Fitting an antibody to a SUKH-3 domain protein

An exposed patch of beta sheet poses an awkward chemical problem. Its aromatic and aliphatic side chains offer surface to bury, but they lie among acidic groups and backbone atoms that need polar partners if water is displaced. The site studied here, on a SUKH-3 domain containing protein from Streptomycetaceae, combined such strands with nearby helices, loops and the end of the chain.

The target sequence was: MTREGRALPDGWTVDRLRAHSGDTRAVALCPDRLVYVEDGSGGDPEPLHPSYVLAFGELCLVDHDGEWYMGSLRDDGSVACWASYGSDLAEAIRSL

The starting antibody variable domains were: VH: QVQLVESGGGLIQPGGSLRLSCAVSGFPLFRGNDTWVRQAPGKGLEWVSVIKLMGKMYYADSVVGRFTISRDNSKNTLYLQMNSLRAEDTAVYYCASYAPTKGGDGKPAYWGQGTLVTVSS VL: DIQMTQSPSTLSASVGDRVTITCRASQSIDDELAWYQQKPGKAPKLLIYDASNLASGVPSRFSGSGSGTEFTLTISSLQPDDFATYYCQQEHESYKWTFGQGTKVDIK

Structure prediction before any mutation:
Amino acid sequence: MTREGRALPDGWTVDRLRAHSGDTRAVALCPDRLVYVEDGSGGDPEPLHPSYVLAFGELCLVDHDGEWYMGSLRDDGSVACWASYGSDLAEAIRSL
Amino acid sequence: QVQLVESGGGLIQPGGSLRLSCAVSGFPLFRGNDTWVRQAPGKGLEWVSVIKLMGKMYYADSVVGRFTISRDNSKNTLYLQMNSLRAEDTAVYYCASYAPTKGGDGKPAYWGQGTLVTVSS
Amino acid sequence: DIQMTQSPSTLSASVGDRVTITCRASQSIDDELAWYQQKPGKAPKLLIYDASNLASGVPSRFSGSGSGTEFTLTISSLQPDDFATYYCQQEHESYKWTFGQGTKVDIK
Repeated sequence: MTREGRALPDGWTVDRLRAHSGDTRAVALCPDRLVYVEDGSGGDPEPLHPSYVLAFGELCLVDHDGEWYMGSLRDDGSVACWASYGSDLAEAIRSL
Repeated sequence: QVQLVESGGGLIQPGGSLRLSCAVSGFPLFRGNDTWVRQAPGKGLEWVSVIKLMGKMYYADSVVGRFTISRDNSKNTLYLQMNSLRAEDTAVYYCASYAPTKGGDGKPAYWGQGTLVTVSS
Repeated sequence: DIQMTQSPSTLSASVGDRVTITCRASQSIDDELAWYQQKPGKAPKLLIYDASNLASGVPSRFSGSGSGTEFTLTISSLQPDDFATYYCQQEHESYKWTFGQGTKVDIK
């Protein structure tokens, strides 16, 4: 994957992300970053290893085990996930 | 514990304006689809407006162009600016917030207790 | 727009009765339907989401079923606390809710 062609799911382009979300900031980010599920109990968070990290401003969609998780892009570049939407990316974007 | 508390209702003449507020604690509004629903006296529930996670705003046909939804994330407060009020806008106005849950536990729906708006001469 | 039609509009029942309320959608909404209970002067309370899943704290006498265009809320043995108005609501459209007109359950 070149820097110009950051990983996107099959059938998706940055232009499609922007059109579908209505967010001109939409972008694919490098998935080699800390991504985890928030633990409301204060325990150690479980890391995820996504193939894709899609950003819509402060909001991110990341894949894990065939599902799309919603998270917040933090100032340190990590993604803290707090919801899931299922397997359909178009539906997940429409829920934003 | 999540709480939603509406305020700003009252008696207003047709053509007037009111701003409703919904103060929220225990749940960050920016993680929810924040919604206004109204109920005219003795009638059913009617969706009014939503502001979604990314800030996109939608309105019922009956209020579009007259009502404006907004939220202030620093105050964790949802607003409904109502202009050009009509008698048919008389209702109890509820705020509600819907958030996806981790792991597919459904959509929790948090509701306030409502604030009454009466539009009458 | 997806229209939701409830039946009946009102019903009278006694404590202990089995109560059934139906909701029909104008087009398929898969299983994306919620049921709410509302008592006078109170906000609606979520009972069922995604057609059949009980919300937290809701008694097991409430159940939901259906998919596509036809949905049912059942109260297996009506209790005094269950006299209220019930609404269905489609969840299929991500930004536009549509409610049924409501079903009032009164004491017989």

Every structure and every effect on binding described here came from computational prediction, not from measurement. Residues are numbered sequentially along each chain. Each variant was built on, and compared with, the best design so far, called the template.

The first variant had proline in place of heavy-chain Asn33 and asparagine in place of heavy-chain Met54. Asn33 had grazed target Ser95, while Met54 had rested against target Ser21, Leu59 and Leu96. The result was a predicted loss. The proline made no lasting contact and the asparagine kept only Leu96, although heavy-chain Arg31 gained a backbone hydrogen bond to target Tyr85 and heavy-chain Leu53 reached Leu59. Shortening the methionine may have cost nonpolar contact, but the two changes could not be judged separately.

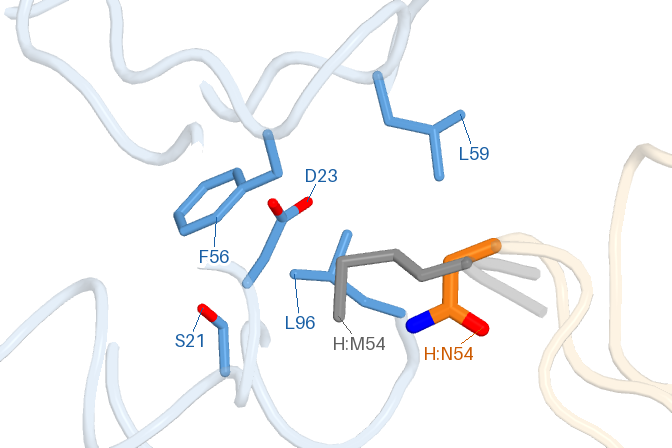
Asparagine in place of heavy-chain Met54 near target Ser21, Leu59 and Leu96, with the old side chain gray, the new one orange and target residues blue. Here and below, any dashes link polar atoms that lie close in one sampled model; the text counts only contacts that most of the models share.

Next came isoleucine in place of heavy-chain Thr101, which had lightly touched target Ala83 and Ser84. This brought a predicted loss. The isoleucine only skimmed Ser84, so it probably added hydrophobic surface with nowhere to bury it.

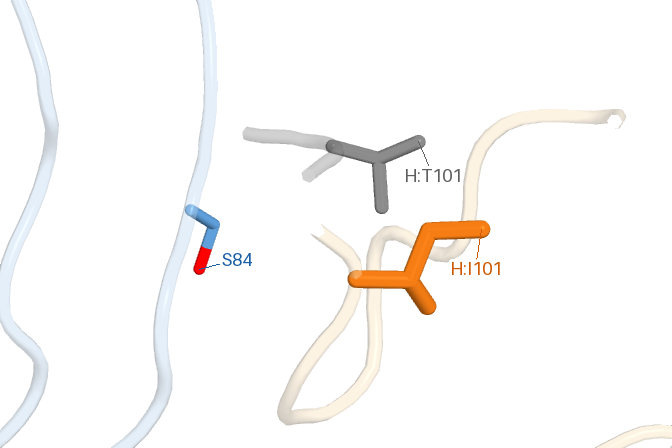
Isoleucine in place of heavy-chain Thr101, beside target Ser84.

Isoleucine in place of heavy-chain Leu29 altered a first-loop residue with no stable target contact. A predicted gain followed, and this variant became the template. The isoleucine made no stable contact either, so direct interactions did not explain the result. Its branching close to the backbone may have influenced the loop's shape.

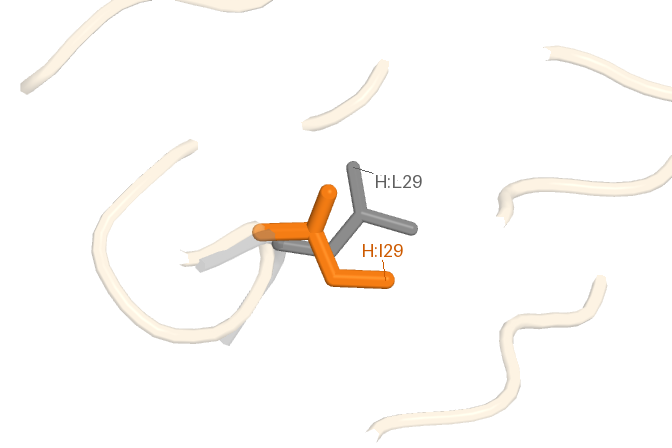
Isoleucine in place of heavy-chain Leu29, with no target residue close enough to draw.

In this template, heavy-chain Leu53 lay against target Trp82 and Leu96. Tyrosine in place of Leu53 produced a large predicted loss. The ring met target Met70, Ser95 and Leu96 but not Trp82. Heavy-chain Lys52 gained a hydrogen bond to the Ser95 backbone, while heavy-chain Pro100 lost contact with Met70. The tyrosine was probably too bulky to fit without disturbing its neighbors.

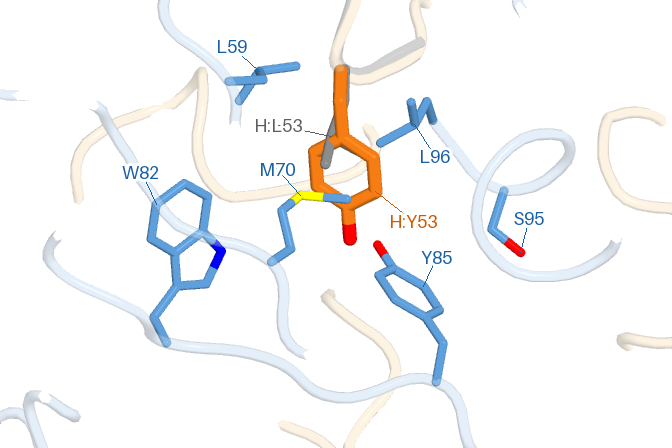
Tyrosine in place of heavy-chain Leu53, among target Met70, Trp82, Ser95 and Leu96.

Another variant carried arginine in place of heavy-chain Thr101, then in slight contact with target Ala83, Ser84 and Tyr85. It showed a predicted loss. A backbone-to-backbone hydrogen bond formed with Ser84, but heavy-chain Pro100 left target Met70 and heavy-chain Lys102 left Tyr85. Together with the isoleucine result, this suggested that a larger side chain here found little useful to grip.

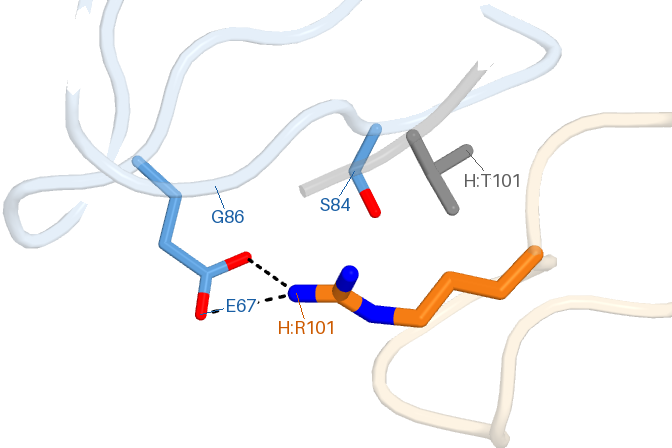
Arginine in place of heavy-chain Thr101, near target Glu67, Ser84 and Gly86.

Glycine in place of light-chain Ser94 removed a side chain that had touched target Arg94 in the starting design but had no persistent contact in the template. The outcome was a predicted loss. Glycine also had no persistent contact, leaving the cause unclear, though extra loop flexibility was one possibility.

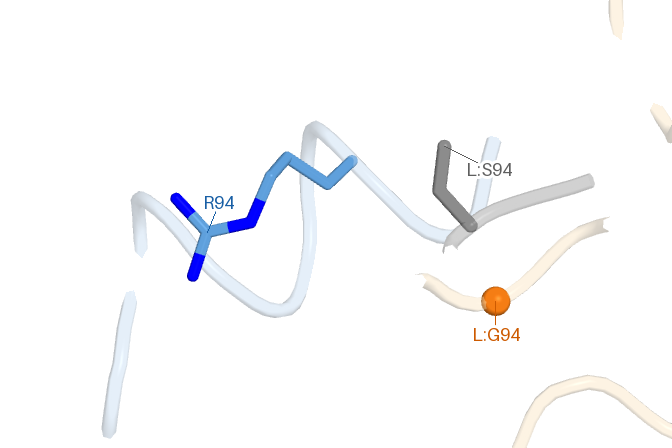
Glycine in place of light-chain Ser94, near target Arg94.

Heavy-chain Pro100, in the third loop, sat against target Met70 and Ser95. With arginine in place of Pro100, predicted binding was essentially unchanged, and the template stayed. The antibody shifted, bringing the arginine and heavy-chain Leu53 against target Tyr85 and heavy-chain Lys52 against Ser95. Meanwhile heavy-chain Met54 left target Ser21, and light-chain Glu32 approached the like-charged target Glu91. The favorable and unfavorable effects apparently cancelled.

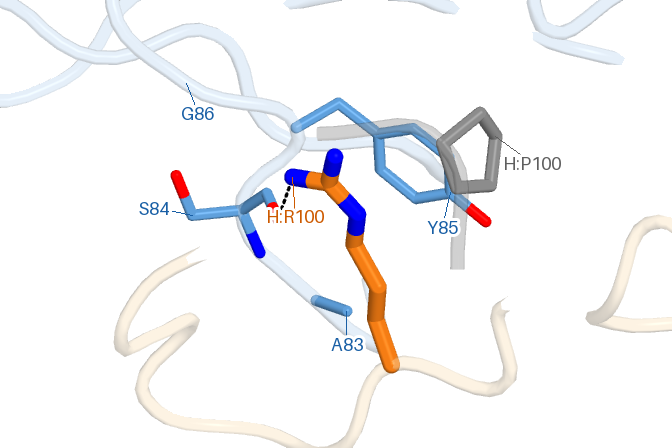
Arginine in place of heavy-chain Pro100, near target Ala83, Ser84 and Tyr85.

Proline in place of heavy-chain Leu53 again replaced the side chain resting on target Trp82 and Leu96. It gave neither a predicted gain nor a loss and was not adopted. In a shifted pose, the proline contacted target Met70 and Leu96. Heavy-chain Pro100 moved from Met70 to target Ala83, and heavy-chain Lys102 lost target Tyr85. A compact nonpolar ring seemed an adequate substitute once the antibody had adjusted.

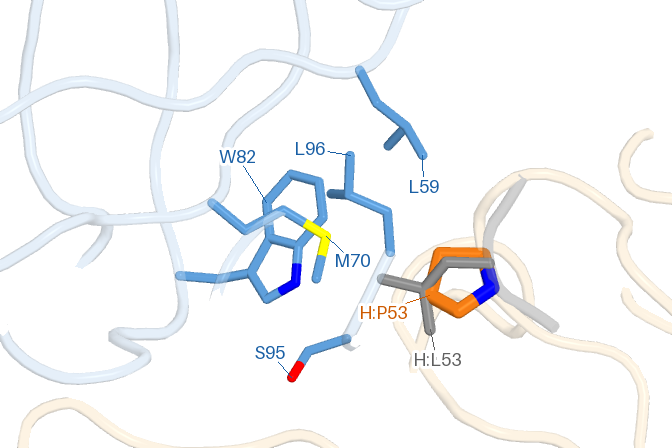
Proline in place of heavy-chain Leu53, among target Met70, Trp82 and Leu96.

Serine in place of heavy-chain Leu53 offered the same target pair, Trp82 and Leu96, a small polar group. The predicted loss was large. Serine hardly reached target Leu59 and Leu96, and the pose shifted. Heavy-chain Pro100 traded target Met70 for Trp82, heavy-chain Lys102 traded target Tyr85 for a salt bridge with target Asp39, and heavy-chain Met54 left target Ser21. The new contacts probably could not compensate for a poorly filled hydrophobic patch.

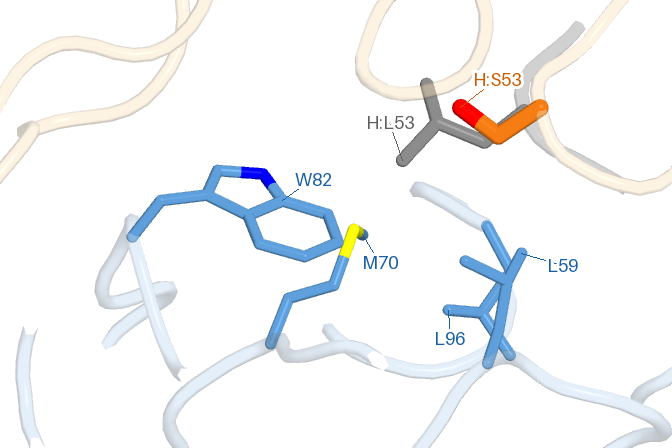
Serine in place of heavy-chain Leu53, among target Leu59, Met70, Trp82 and Leu96.

Glutamate in place of heavy-chain Lys52 reversed the charge of a residue that had hydrogen-bonded to the backbone of target Arg94. This led to a predicted loss. The antibody took a different pose, with the glutamate near the similarly negative target Asp39. Lysine can donate a hydrogen bond to a backbone carbonyl and glutamate cannot, so the change likely removed an anchor.

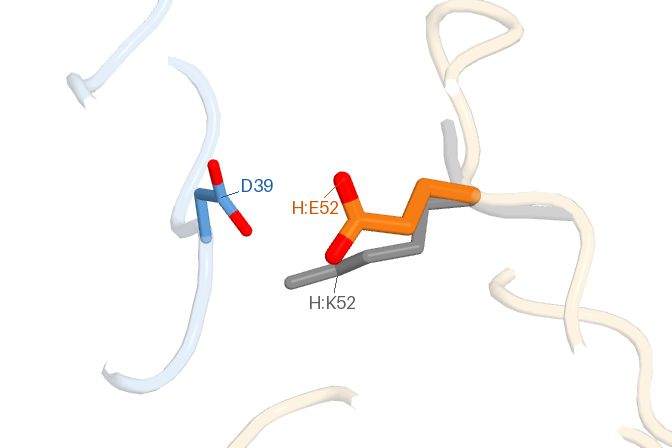
Glutamate in place of heavy-chain Lys52, near target Asp39.

One variant combined threonine in place of heavy-chain Met54 with glycine in place of heavy-chain Thr101. The methionine had contacted target Ser21, Phe56 and Leu96, and Thr101 had brushed target Ala83, Ser84 and Tyr85. A large predicted loss resulted. The antibody could not be placed reliably, so no new contacts could be read. Reduced nonpolar reach, a looser third loop, or both may have contributed.

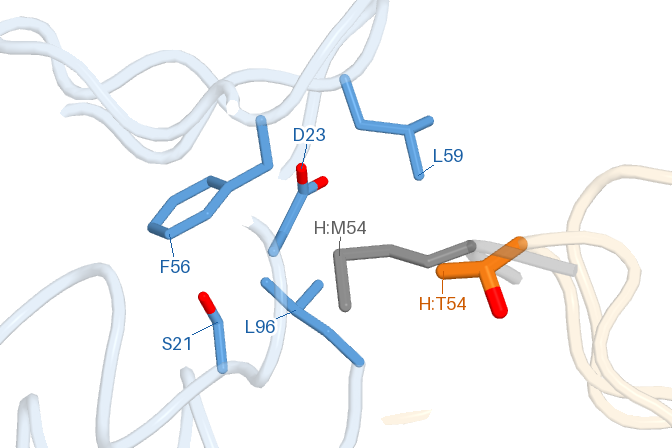
Threonine in place of heavy-chain Met54, with target Ser21, Phe56, Leu59 and Leu96.

Isoleucine in place of heavy-chain Lys102 replaced a charged side chain that had leaned on target Tyr85. It yielded a predicted gain and was carried forward in the new template. The isoleucine nestled among target Val37, Tyr69, Cys81, Trp82 and Ala83, while heavy-chain Pro100 moved from target Met70 to Tyr85. Burying a branched hydrocarbon in this mostly nonpolar cluster probably outweighed two drawbacks: heavy-chain Met54 left target Ser21, and light-chain Glu32 neared target Glu91.

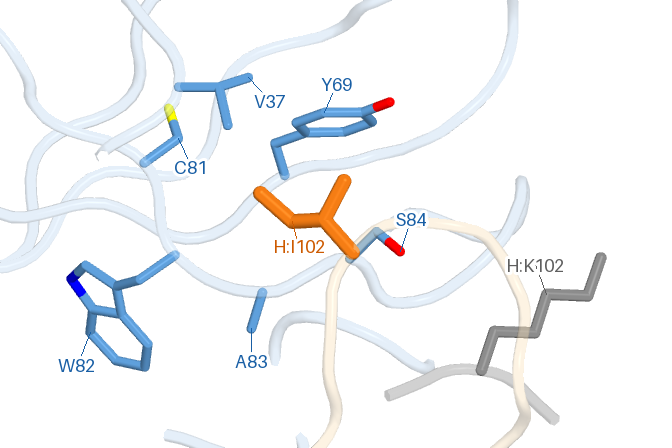
Isoleucine in place of heavy-chain Lys102, among target Val37, Tyr69, Cys81, Trp82 and Ala83.

Heavy-chain Arg31 formed a salt bridge with target Glu38 and lay against target Trp82, but also sat near the positive target Arg74. Lysine in place of Arg31 left predicted binding about level, so the template was retained. Lysine preserved the Glu38 and Trp82 interactions without the close approach to Arg74. The backbones of heavy-chain Thr101 and Gly103 gained hydrogen bonds to target Ser84, and heavy-chain Ile102 lost target Cys81. Either positive side chain appeared to serve.

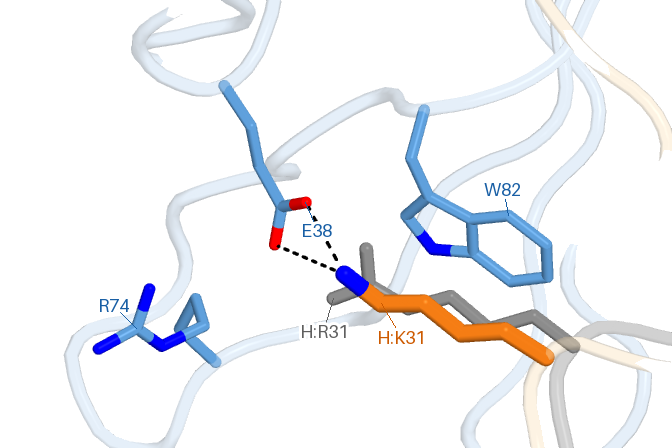
Lysine in place of heavy-chain Arg31, near target Glu38, Arg74 and Trp82.

Lysine in place of heavy-chain Arg31 was then paired with histidine in place of heavy-chain Pro100. The arginine had been next to target Glu38, Arg74 and Trp82, and the proline against target Tyr85. The pair delivered a predicted gain, and both changes entered the template. Histidine contacted target Trp82, Tyr85 and Ser95 and hydrogen-bonded to Tyr85. Heavy-chain Phe30 also reached Trp82, and light-chain Glu32 drew away from target Glu91. The Ser84 hydrogen bonds and the loss of Cys81 recurred, as with lysine alone. Since that single change had been neutral, the gain likely came from histidine, at least alongside lysine. Its flat, polar ring suited neighbors offering both aromatic surface and a hydrogen-bond partner.

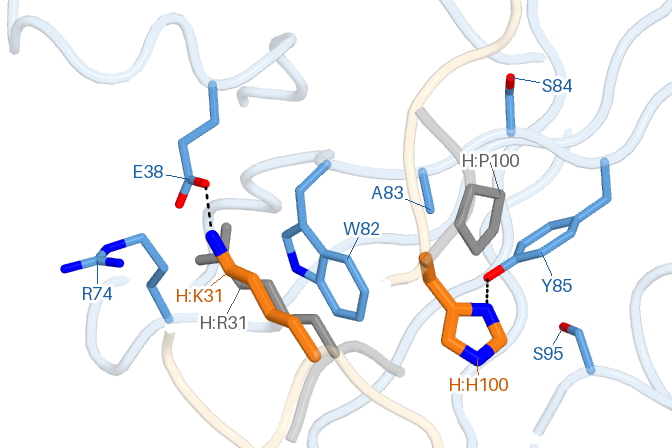
Histidine in place of heavy-chain Pro100 and lysine in place of heavy-chain Arg31, with target Glu38, Trp82, Tyr85 and Ser95.

Methionine in place of heavy-chain Lys31 took the charge from a residue that paired with target Glu38 and lay along target Trp82. This caused a large predicted loss. Methionine kept Trp82, but the salt bridge disappeared, and heavy-chain His100 lost its contacts with Trp82 and target Ser95 and its hydrogen bond to target Tyr85. The charge pair may therefore have helped position the rest of the interface.

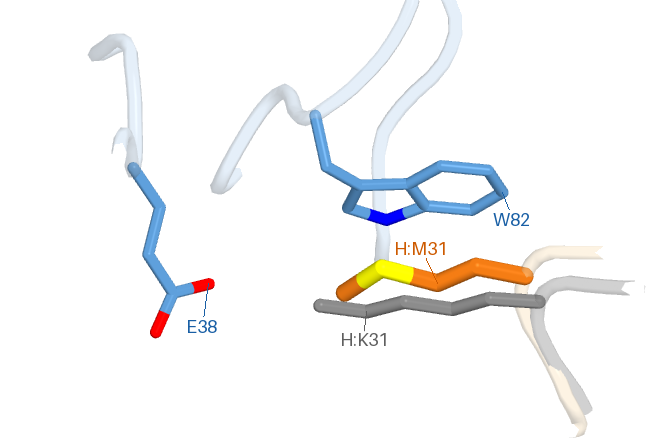
Methionine in place of heavy-chain Lys31, beside target Glu38 and Trp82.

By now heavy-chain Leu53 touched target Met70, Trp82 and Leu96. Glutamine in place of Leu53 registered a predicted loss. It kept only Met70 of these and hydrogen-bonded to target Tyr85. Heavy-chain Ile102 regained target Cys81 and light-chain Ser94 met target Arg94, but heavy-chain Lys52 lost its bond to Arg94, and heavy-chain His100 left Trp82 and target Ser95. As with serine, a polar group seemed a poor match for this patch.

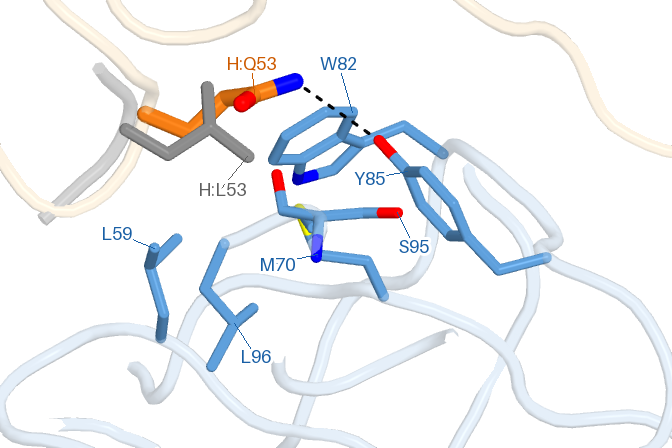
Glutamine in place of heavy-chain Leu53, among target Met70, Trp82, Tyr85 and Leu96.

Isoleucine in place of heavy-chain Leu53 presented an isomer to the same target residues, Met70, Trp82 and Leu96. The comparison showed a predicted loss. Isoleucine kept Met70 and Leu96 but exchanged Trp82 for target Leu59. Proline had given up Trp82 without penalty in an earlier template, so that exchange was not a full explanation. The exact shape of the side chain probably mattered as well as its hydrophobicity.

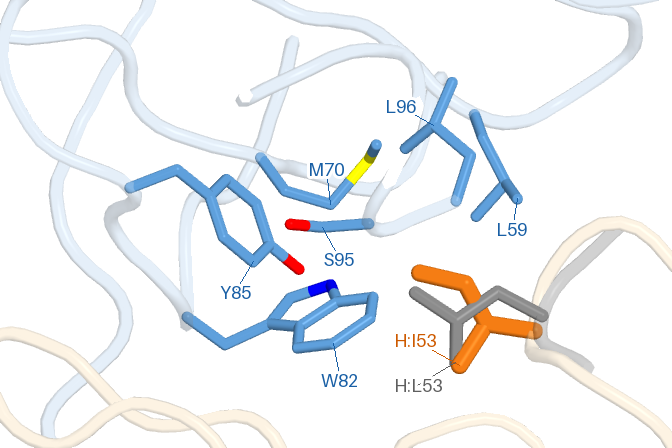
Isoleucine in place of heavy-chain Leu53, among target Leu59, Met70, Trp82 and Leu96.

Serine in place of heavy-chain Lys31 was combined with tryptophan in place of heavy-chain Ile102. The lysine had engaged target Glu38 and Trp82, and the isoleucine target Val37, Tyr69, Trp82 and Ala83. The variant suffered a large predicted loss, and no trustworthy pose emerged. Serine could not form the salt bridge and tryptophan may have overfilled the nonpolar cluster, but neither change could be blamed alone.

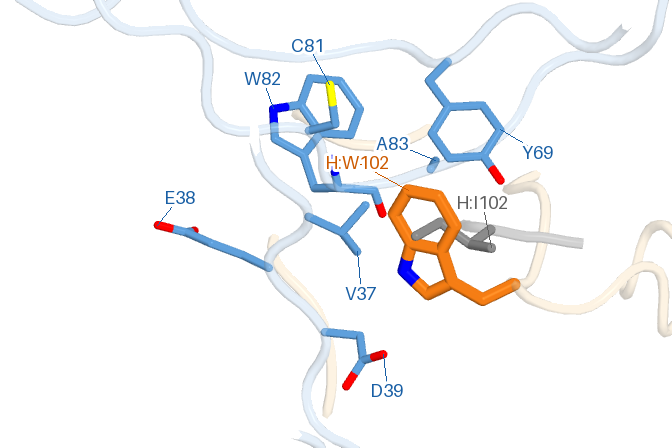
Tryptophan in place of heavy-chain Ile102, with target Val37, Tyr69, Trp82 and Ala83.

The best design overall thus carried heavy-chain Ile29, Lys31, His100 and Ile102, with the light chain unaltered. It had a confidently modelled interface and a large predicted gain over the start.

Its sequences were: VH: QVQLVESGGGLIQPGGSLRLSCAVSGFPIFKGNDTWVRQAPGKGLEWVSVIKLMGKMYYADSVVGRFTISRDNSKNTLYLQMNSLRAEDTAVYYCASYAHTIGGDGKPAYWGQGTLVTVSS VL: DIQMTQSPSTLSASVGDRVTITCRASQSIDDELAWYQQKPGKAPKLLIYDASNLASGVPSRFSGSGSGTEFTLTISSLQPDDFATYYCQQEHESYKWTFGQGTKVDIK

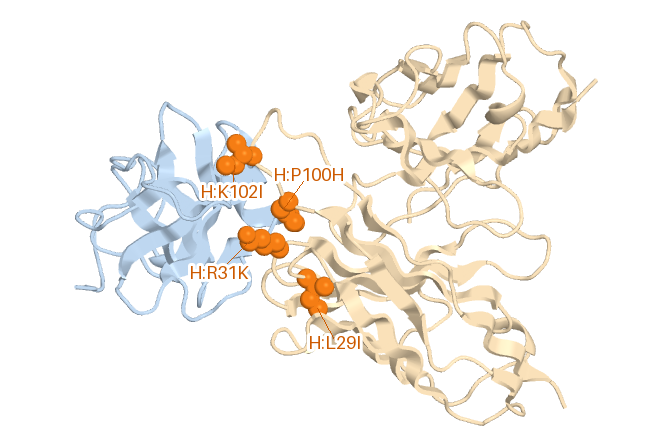
The final complex, with the target pale blue, the antibody pale orange and the side chains that differ from the start as orange spheres.

The predictions favored a binder gathered around target Trp82, which heavy-chain positions 30, 31, 53, 100 and 102 all touched. They favored a positive side chain at heavy-chain 31 for target Glu38, histidine at 100 for target Tyr85 and Ser95, and isoleucine at 102 for the cluster around target Val37, Tyr69 and Ala83. In the second heavy-chain loop, they favored lysine at 52 for the target Arg94 backbone and leucine at 53 for target Met70 and Leu96, with proline tolerated. Heavy-chain Met54 also covered Leu96, though it was never changed alone, and heavy-chain Lys56 bonded to the target Ser21 backbone. Threonine was preferred at heavy-chain 101, where the loop backbone bonded to target Ser84. Heavy-chain Ile29 and light-chain Ser94 were favored without a clear contact to explain why.

The changes to avoid, by these predictions, were removing the charge at heavy-chain 31, reversing it at 52, enlarging 101, and putting a polar, aromatic or beta-branched side chain at 53. An added hydrogen bond was no guarantee of a predicted gain, especially when neighboring contacts were lost.